The target, a carbon-nitrogen hydrolase family protein: MSCISARCRSTISRLARHCRILRSFLELNEGGQAHATSINTDVGFKVFETEFGKLGIVVCFDRHYPESIRTEALKGADLILIPTVNTKAEPSEMFEWELRAQAFQNSTIIAMCNRVGAEGDMDFSGESIVVDANGNVLAKADDKEQILYVDIELKAASAIRAVQPYTQLRRTEFYE

The starting design, a 63-residue minibinder: VFLLYASDDDDDDDVDEEEVEKYAEMAESMSSGSNPGKLRIFLFQLSSTSSSSPDVFIILKRA

Co-folded model of the target and the binder:
């Protein structure tokens, strides 16, 4: 099996009332390419309202399609989480810049988590990253097993959108 | 606390809930001090060593 299946679960022991939204996340289905992560053809790209803010989830391969992050940003996501399993076959610079450009263009915070290690001929690249709503890298991991963490202010994304309303100024009558 | 994981296994019921709780407790113990108004993001960049372990793990909590 080469597909990623992402699921948000509430497993909270001490902060259970803060995690009630985790049980409402849907499992994302594989779609498109042979080992691409699933796209839920029935539901689309959802944004979840939480007591922390509006959160989006974009699974792995979907990040390559600008419509995924843009759709969740247009629905008001302040933070988009991207669980992924990606190999060193993808150029490291593009792995980072694809997120930085989209965070900037959408004024949203993006956090992408990858894995490391090798399984057969797959050599996973790590380089998990958190990018702010201006496209700046707040934290980035190398290719070793580690825990990367950072404190963010989710309301900074909406504050940036208020002064950089790129998504509001789109000329939608000309797009597909 | 908000928890998100991903696995390349189609059967997500195979995820070991005890191991998930372990990572949630690690994130709790790594929190020191208070930073009101902020959210702490943990990205667990893992090298999976068991079929019941998720490939990646993301935890959010109040800082």
């Amino acid at each position: 099996m080469s597909c990623i299946s992402a699921r948000c679960r509430s497993t909270i022991s001490r902060l259970a009332r803060h995690c009630r939204i985790l049980r409402s996340f849907l499992e994302l289905n594989e779609g498109g390419q042979a080992h691409a992560t699933s796209i839920n053809t029935d539901v689309g790209f959802k944004v979840f309202e939480t007591e922390f803010g509006k959160l989006g989830i974009v699974v792995c391969f979907d990040r390559h399609y600008p419509e995924s992050i843009r759709t969740e940003a247009l629905k008001g996501a302040d933070l988009i989480l991207i669980p992924t399993v990606n190999t060193k076959a993808e150029p490291s610079e593009m792995f980072e810049w694809e997120l930085r450009a989209q965070a900037f263009q959408n004024s949203t915070i993006i956090a992408m988590c990858n894995r490391v290690g090798a399984e057969g001929d797959m050599d996973f690249s790590g380089e998990s990253i958190v990018v702010d709503a201006n496209g700046n890298v707040l934290a980035k991991a190398d290719d070793k097993e580690q825990i990367l963490y950072v404190d963010i202010e989710l309301k900074a994304a909406s504050a940036i959108r208020a002064v950089q309303p790129y998504t509001q100024l789109r000329r939608t009558e000309f797009y597909e | 606390v908000f928890l998100l994981y991903a696995s390349d296994d189609d059967d997500d019921d195979d995820v070991d809930e005890e191991e998930v709780e372990k990572y949630a407790e690690m994130a709790e113990s790594m929190s020191s001090g208070s930073n009101p108004g902020k959210l702490r993001i943990f990205l667990f960049q893992l090298s999976s060593t068991s079929s019941s372990s998720p490939d990646v793990f993301i935890i959010l909590k109040r800082a």

The site was a largely hydrophobic stretch of target strands. Binder strand 2 paired with target Q146 to I152 through backbone hydrogen bonds, strands 1 and 3 covered target L55, L81 and P83, and the binder's helix rested on target I147 and Y149. None of these binders was made or assayed; structures and outcomes alike were computed. Each mutant was built from, and compared with, the best design so far, called the working design.

The first mutant was R40M+I41F+V56E+L60M. Binder R40 had formed a salt bridge with target D151, while I41, V56 and L60 touched target residues including A111, P83 and L81, respectively. Bearing these edits, the binder was predicted to bind less strongly. F41 reached target V130 and E56 paired with target R115, but the original salt bridge vanished and M60 left target L79 and L81. Those losses probably outweighed the gains.

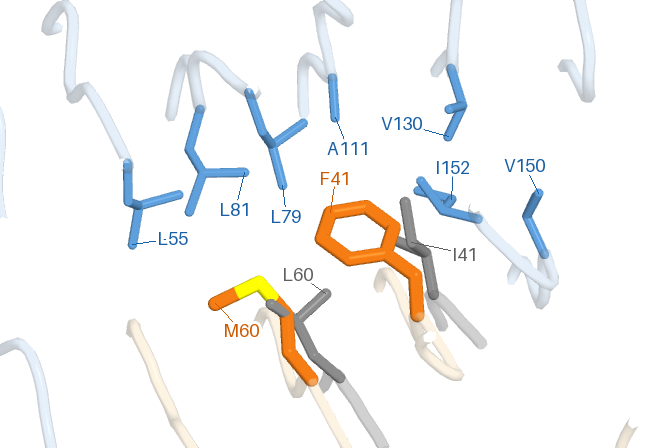
I41F and L60M near target L55, L79 and V130, with old side chains gray, new ones orange and target residues blue. Here and below, any dashes link polar atoms that lie close in one sampled model; the text goes by what most predictions agree on, which may be fewer bonds.

In D13E+M30A+F44N, binder D13 had no steady partner, M30 had touched target I147 and Y149, and F44 target I147. For predicted binding, the edits were inconsequential. The smaller side chains gave up packing, but the pose shifted and N44 made a backbone hydrogen bond to target R115, perhaps compensating.

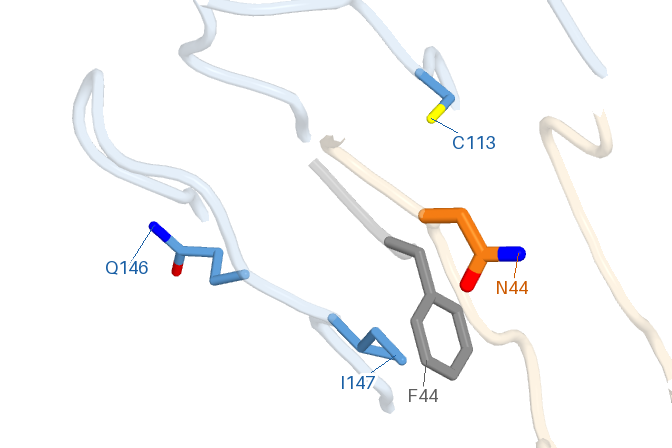
F44N beside target C113, Q146 and I147.

Next came F2L+S7T+D11S+L39T. Binder F2 had lain against target I21, F52 and L55, and L39 against target F52, I152 and L154; S7 and D11 were free. This binder was computed to bind more strongly and became the working design. In a shifted pose, L2 settled among target L26, L28, T50, F52 and L55, while binder V1, L3 and T7 bonded to the backbones of target N29, E27 and R23. This new strand pairing likely helped, though no single edit could be credited.

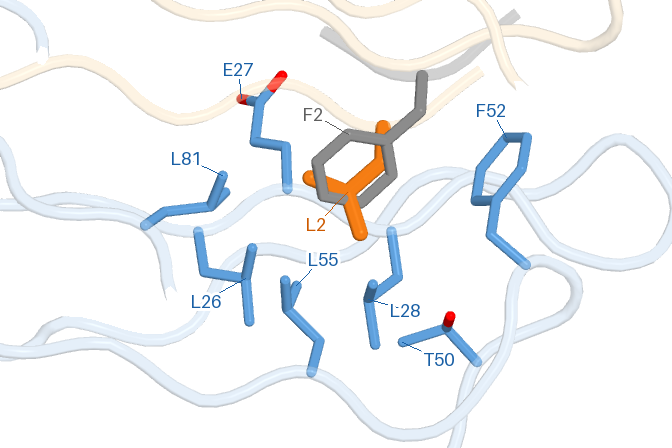
F2L among target L26, L28, F52 and L55.

Before L3Y+K38A+Q45F+A63E, binder L3 had paired with target E27, K38 and A63 had touched target D151, and Q45 had hydrogen-bonded to target E127, S128, D142 and K144. In predicted binding, this was a step backward. F45 found hydrophobic neighbors, but a phenyl ring cannot replace an amide's hydrogen bonds, and Y3 lost its backbone pairing. Either loss may have mattered.

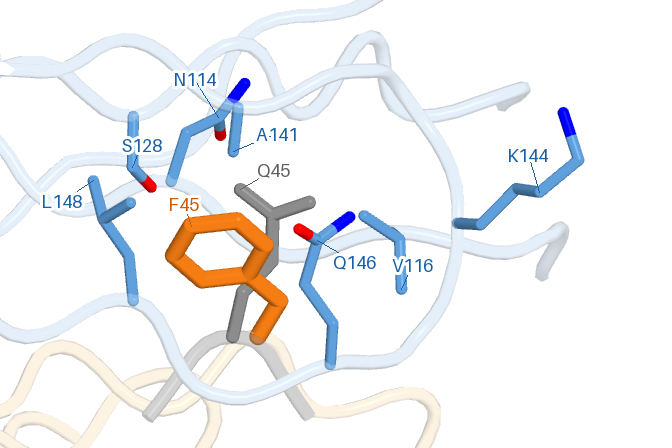
Q45F near target V116, S128 and K144.

In L4H+S11Y+L46R, binder L4 had touched target L26, I57, L81 and P83, S11 had grazed target R23, and L46 had bonded to the backbone of target V116. With these edits, modelled binding strength was about unchanged. H4 and Y11 had no steady contacts, while R46 kept the backbone bond. The pose shifted, and new loop contacts with target F124 and E145 may have offset the losses.

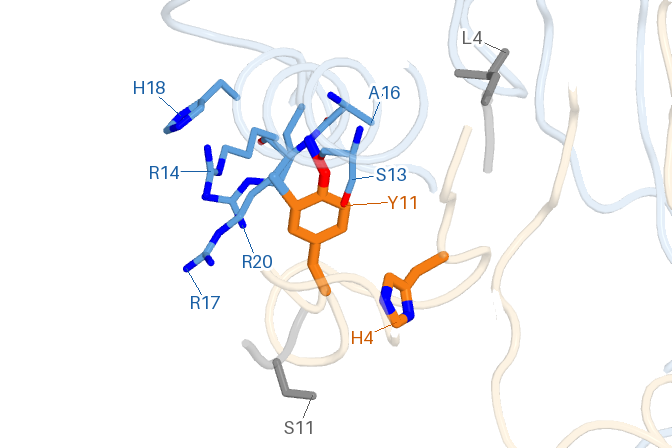
L4H and S11Y near target R14, R17 and H18, with the old binder laid onto the new pose.

A24L+S48K changed a binder helix position with no steady contact and a loop serine that brushed target R115 and E145. For predicted binding, the pair was beneficial, and it was carried forward. L24 remained free, K48 only skimmed target R115, V116 and E119, and binder M26 gained contact with target I147. Attraction to that glutamate or a better-seated helix was possible, but the contacts explained little.

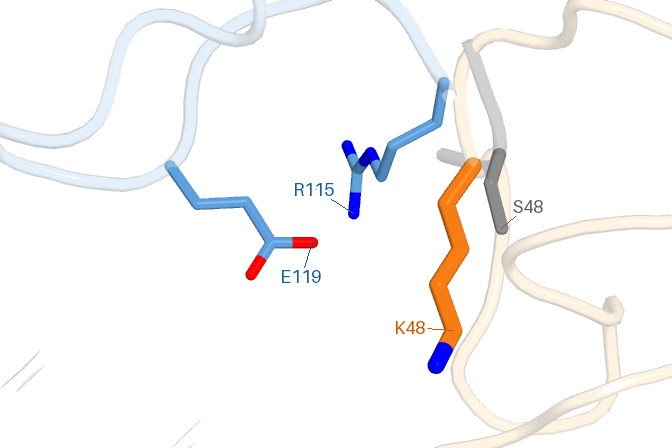
S48K near target R115 and E119.

In D9L+F44W+K48M+R62D, binder D9 and R62 had formed salt bridges with target R23 and E51, F44 had touched target I147, and K48 had lain near target E119. This binder was expected to bind more weakly than the working design. W44 kept its partner, but both bridges disappeared and D62 faced the like-charged target E51, suggesting an electrostatic cost.

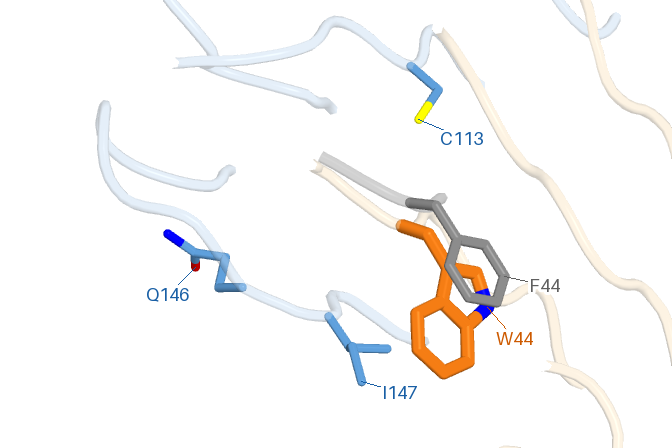
F44W beside target C113, Q146 and I147.

Before L4Y+Y5K+V56L, binder L4 had rested on target I57, L81 and P83, Y5 on target F25, and V56 on target P83 and C113. The mutant was a predicted step backward. Y4 and L56 reached additional neighbors, yet strand 1 slipped by one residue, with K5 pairing with target S24. The altered register probably fitted less well.

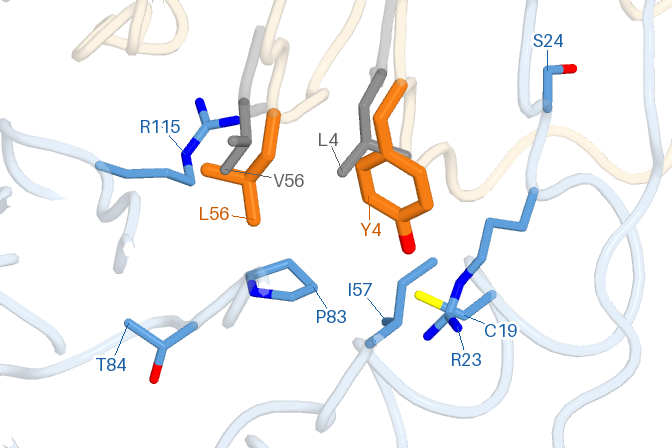
L4Y and V56L near target R23, I57, P83 and R115.

In I41Y+D55Y, binder I41 had nestled against target L79, V150 and I152, and D55 had formed a salt bridge with target R115. Bearing both tyrosines, the binder was predicted to bind less strongly. Y41 reached target I109, while Y55 kept some packing but lost the bridge. That loss, or a bulky polar ring in a hydrophobic pocket, could have been responsible.

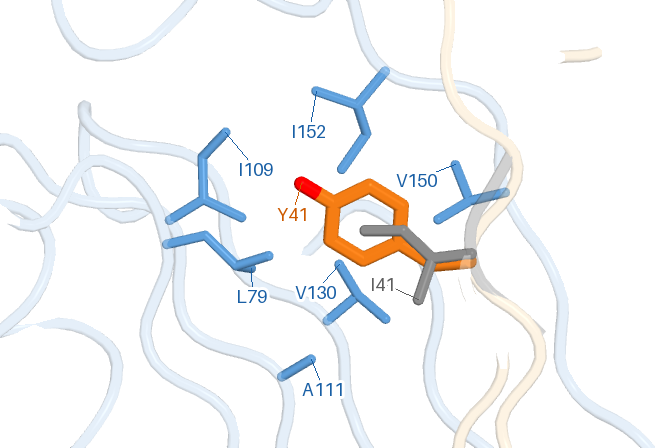
I41Y among target L79, I109, V150 and I152.

L4V+I41R changed two hydrophobic binder residues, L4 on target I57, L81 and P83, and I41 on target L79, V150 and I152. For computed binding, the pair was very harmful. No reliable pose emerged, so new contacts could not be read. Burying a charge among hydrocarbon side chains was a plausible cause.

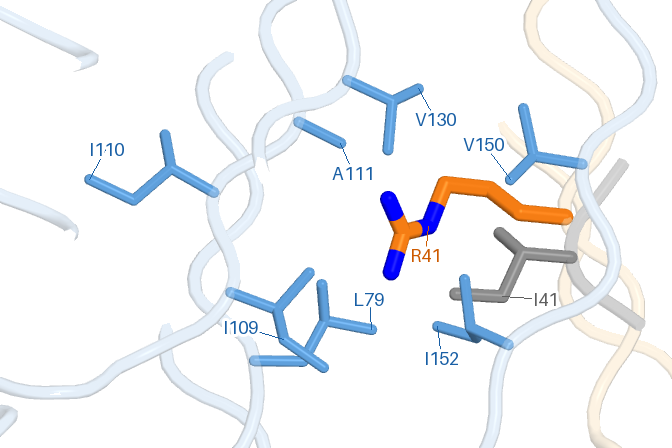
I41R with target L79, A111, V150 and I152.

In L3V+F42Y, binder L3 had paired with target E27 and F42 had leaned on target Y149. This binder was modelled to bind about as strongly as the working design. V3 retained the backbone bond and Y42 the aromatic contact, apparently preserving what mattered.

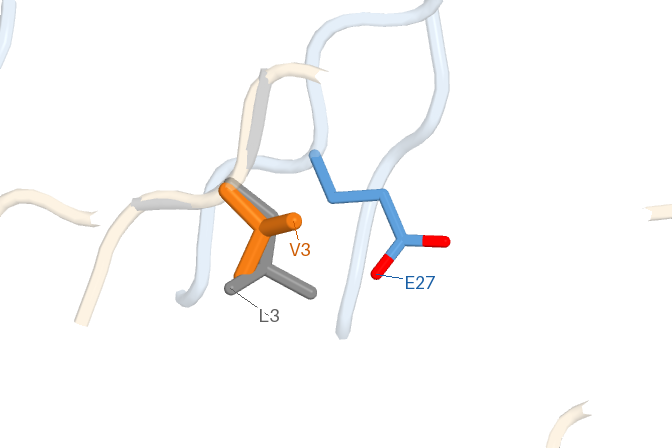
L3V beside target E27.

Before V15M+M30A+S47P, binder V15 had been free, M30 had touched target I147 and Y149, and S47 had touched target V116 and hydrogen-bonded to target E145. The mutant was a predicted improvement and became the working design. P47 rested against both of the serine's partners, A30 kept target I147, and binder S31 took up target Y149. Proline may have stiffened the loop, although its effect was not isolated.

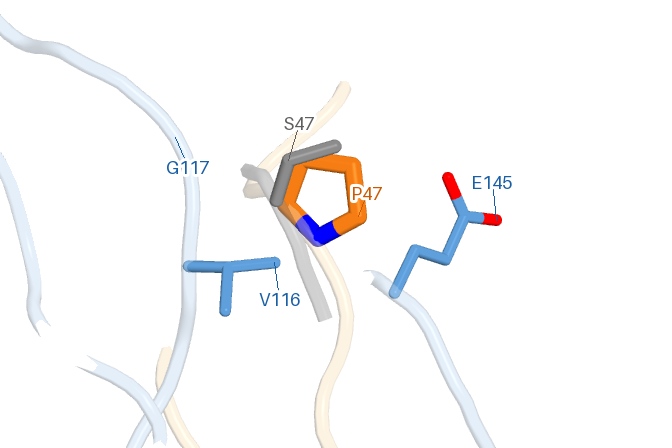
S47P near target V116, G117 and E145.

In L2M+D8Y, binder L2 had sat among target L26, L28, T50, F52 and L55, and D8 against target I21. With these edits, predicted binding stayed about level. M2 kept only target T50 and F52, but Y8 met target V85 and binder L60 regained target L55, possibly an even trade.

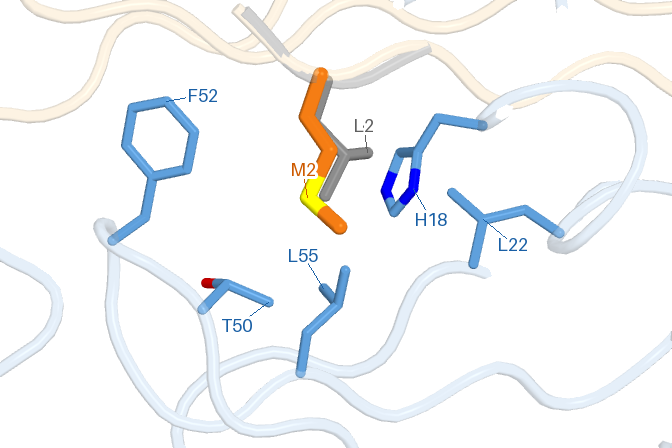
L2M near target T50, F52 and L55, with the old binder laid onto the new pose.

D9S+M26L altered binder D9, by then only grazing target R23, and M26, which touched target I147. For modelled binding, the pair made little difference. S9 had no steady partner and L26 scarcely reached the target, suggesting that both contacts were peripheral.

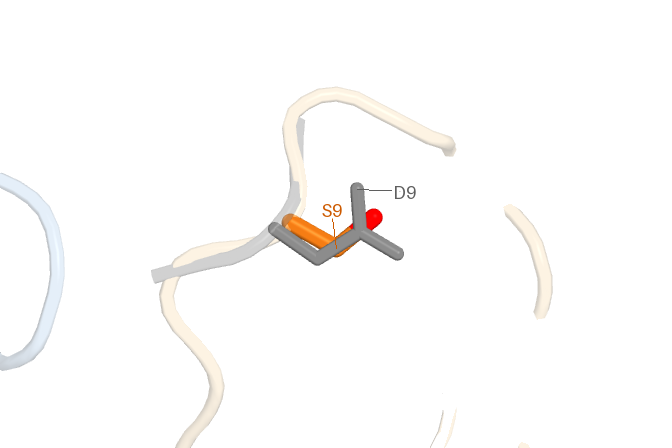
D9S, with no target residue close enough to be drawn.

In V1K+F42K+R62K, binder V1 had paired with target N29, F42 had covered target I147 and Y149, and R62 had formed a salt bridge with target E51. This binder was predicted to bind far more weakly. The backbone bond and bridge were lost, K42 kept only target Y149, and binder A30 left target I147. Fraying strand 1 and uncovering a hydrophobic patch probably both contributed.

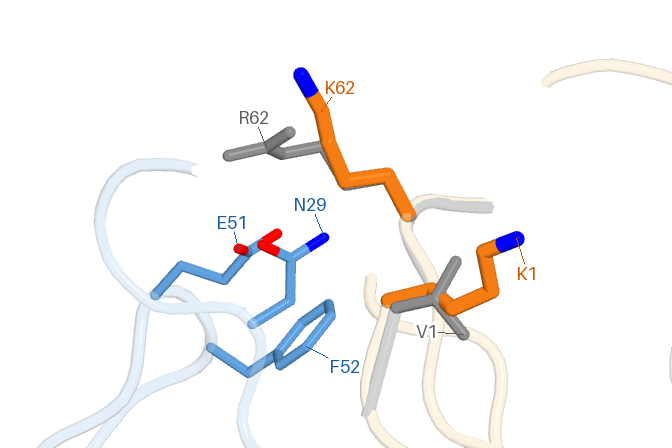
V1K and R62K near target N29, E51 and F52.

Before A6M+R62W, binder A6 had touched target L22 and P83, and R62 had paired with target E51. In predicted binding, this was neither a gain nor a loss. M6 touched target P83 and T84, while W62 hydrogen-bonded to target E51 and lay against target F52, perhaps replacing the salt bridge's contribution.

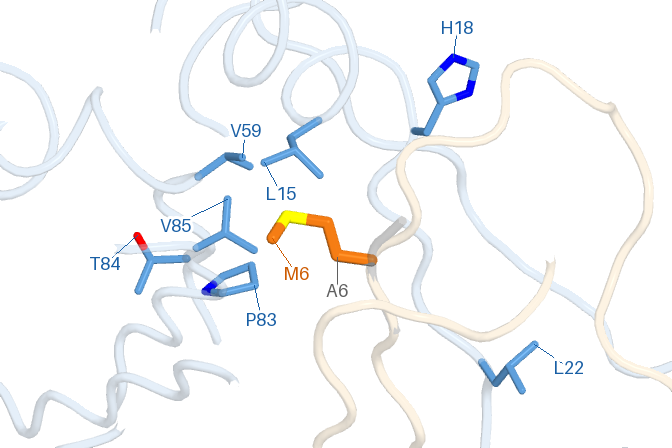
A6M near target L22, P83 and T84.

In A6K+I41R, binder A6 had faced target L22 and P83, and I41 target L79 and V150. Bearing these charges, the binder was computed to bind much less strongly, and its placement was uncertain. Both mutants containing I41R had fared this way, pointing to the arginine, although it was never tried alone.

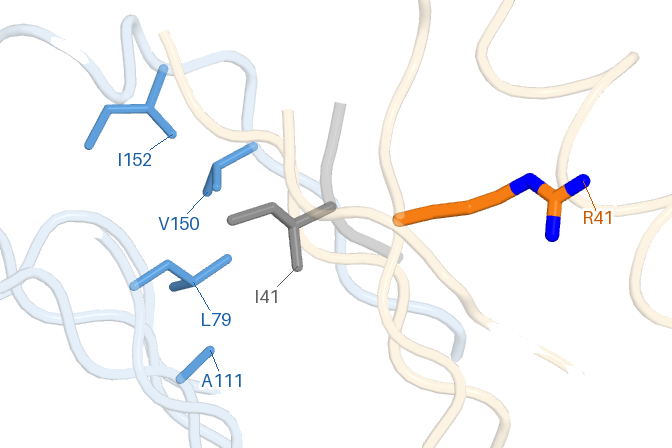
I41R near target L79, V150 and I152, with the mutant laid onto the earlier design's pose.

S11W+S31L replaced binder S11, whose backbone had bonded to target R23, and S31, which had touched target Y149. For predicted binding, the pair was harmful. W11 merely brushed its partner, L31 had no steady contact, and binder N35 left target D151. These loops may have had little room for larger side chains.

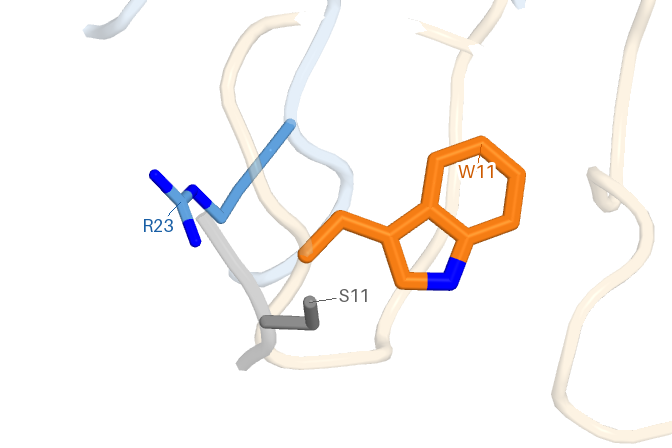
S11W beside target R23.

In K61R+R62P, binder K61 had grazed target F52 and R62 had paired with target E51. This binder was expected to bind about as strongly as the working design. R61 remained marginal, and P62 exchanged the salt bridge for contact with target F52, again suggesting that the bridge was replaceable.

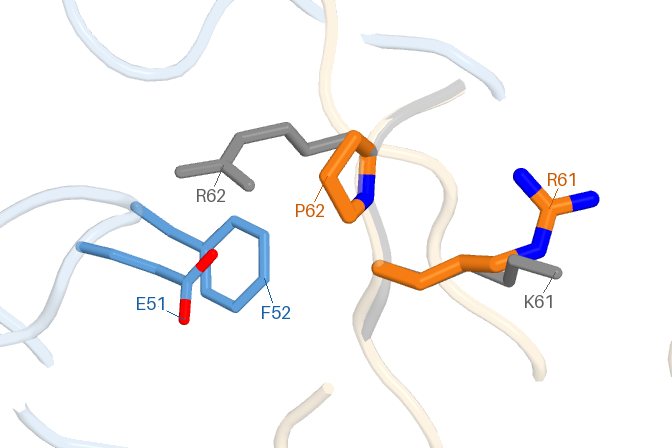
R62P and K61R near target E51 and F52.

The best design overall carried F2L+S7T+D11S+V15M+A24L+M30A+L39T+S47P+S48K. It was predicted to bind far better than the start, with a confidently modelled interface.

Its sequence: VLLLYATDDDSDDDMDEEEVEKYLEMAESASSGSNPGKTRIFLFQLPKTSSSSPDVFIILKRA

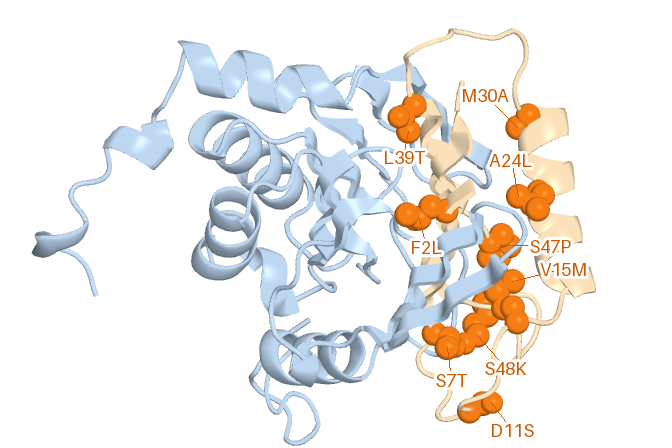
The final complex, with the target pale blue, the binder pale orange and side chains that differ from the start as orange spheres.

The predictions favored a binder that paired with two target strands, using binder positions 1 to 7 along target R23 to N29 and positions 39 to 45 along target Q146 to I152. On the binder, they favored aliphatic side chains at 2, 4, 41 and 43, an aromatic ring at 42, and glutamine's hydrogen bonds at 45. Hydrophobic residues at 56, 58 and 60 and salt bridges from R40 and D55 completed the interface, while position 62 tolerated tryptophan or proline.

Because edits always came in groups, the warnings remained inferences. The predictions disfavored charge or bulky rings at binder position 41, lysines at 1, 42 and 62 together, an acid facing target E51, large residues replacing the serines at 11 and 31, and changes that moved strand 1 out of register.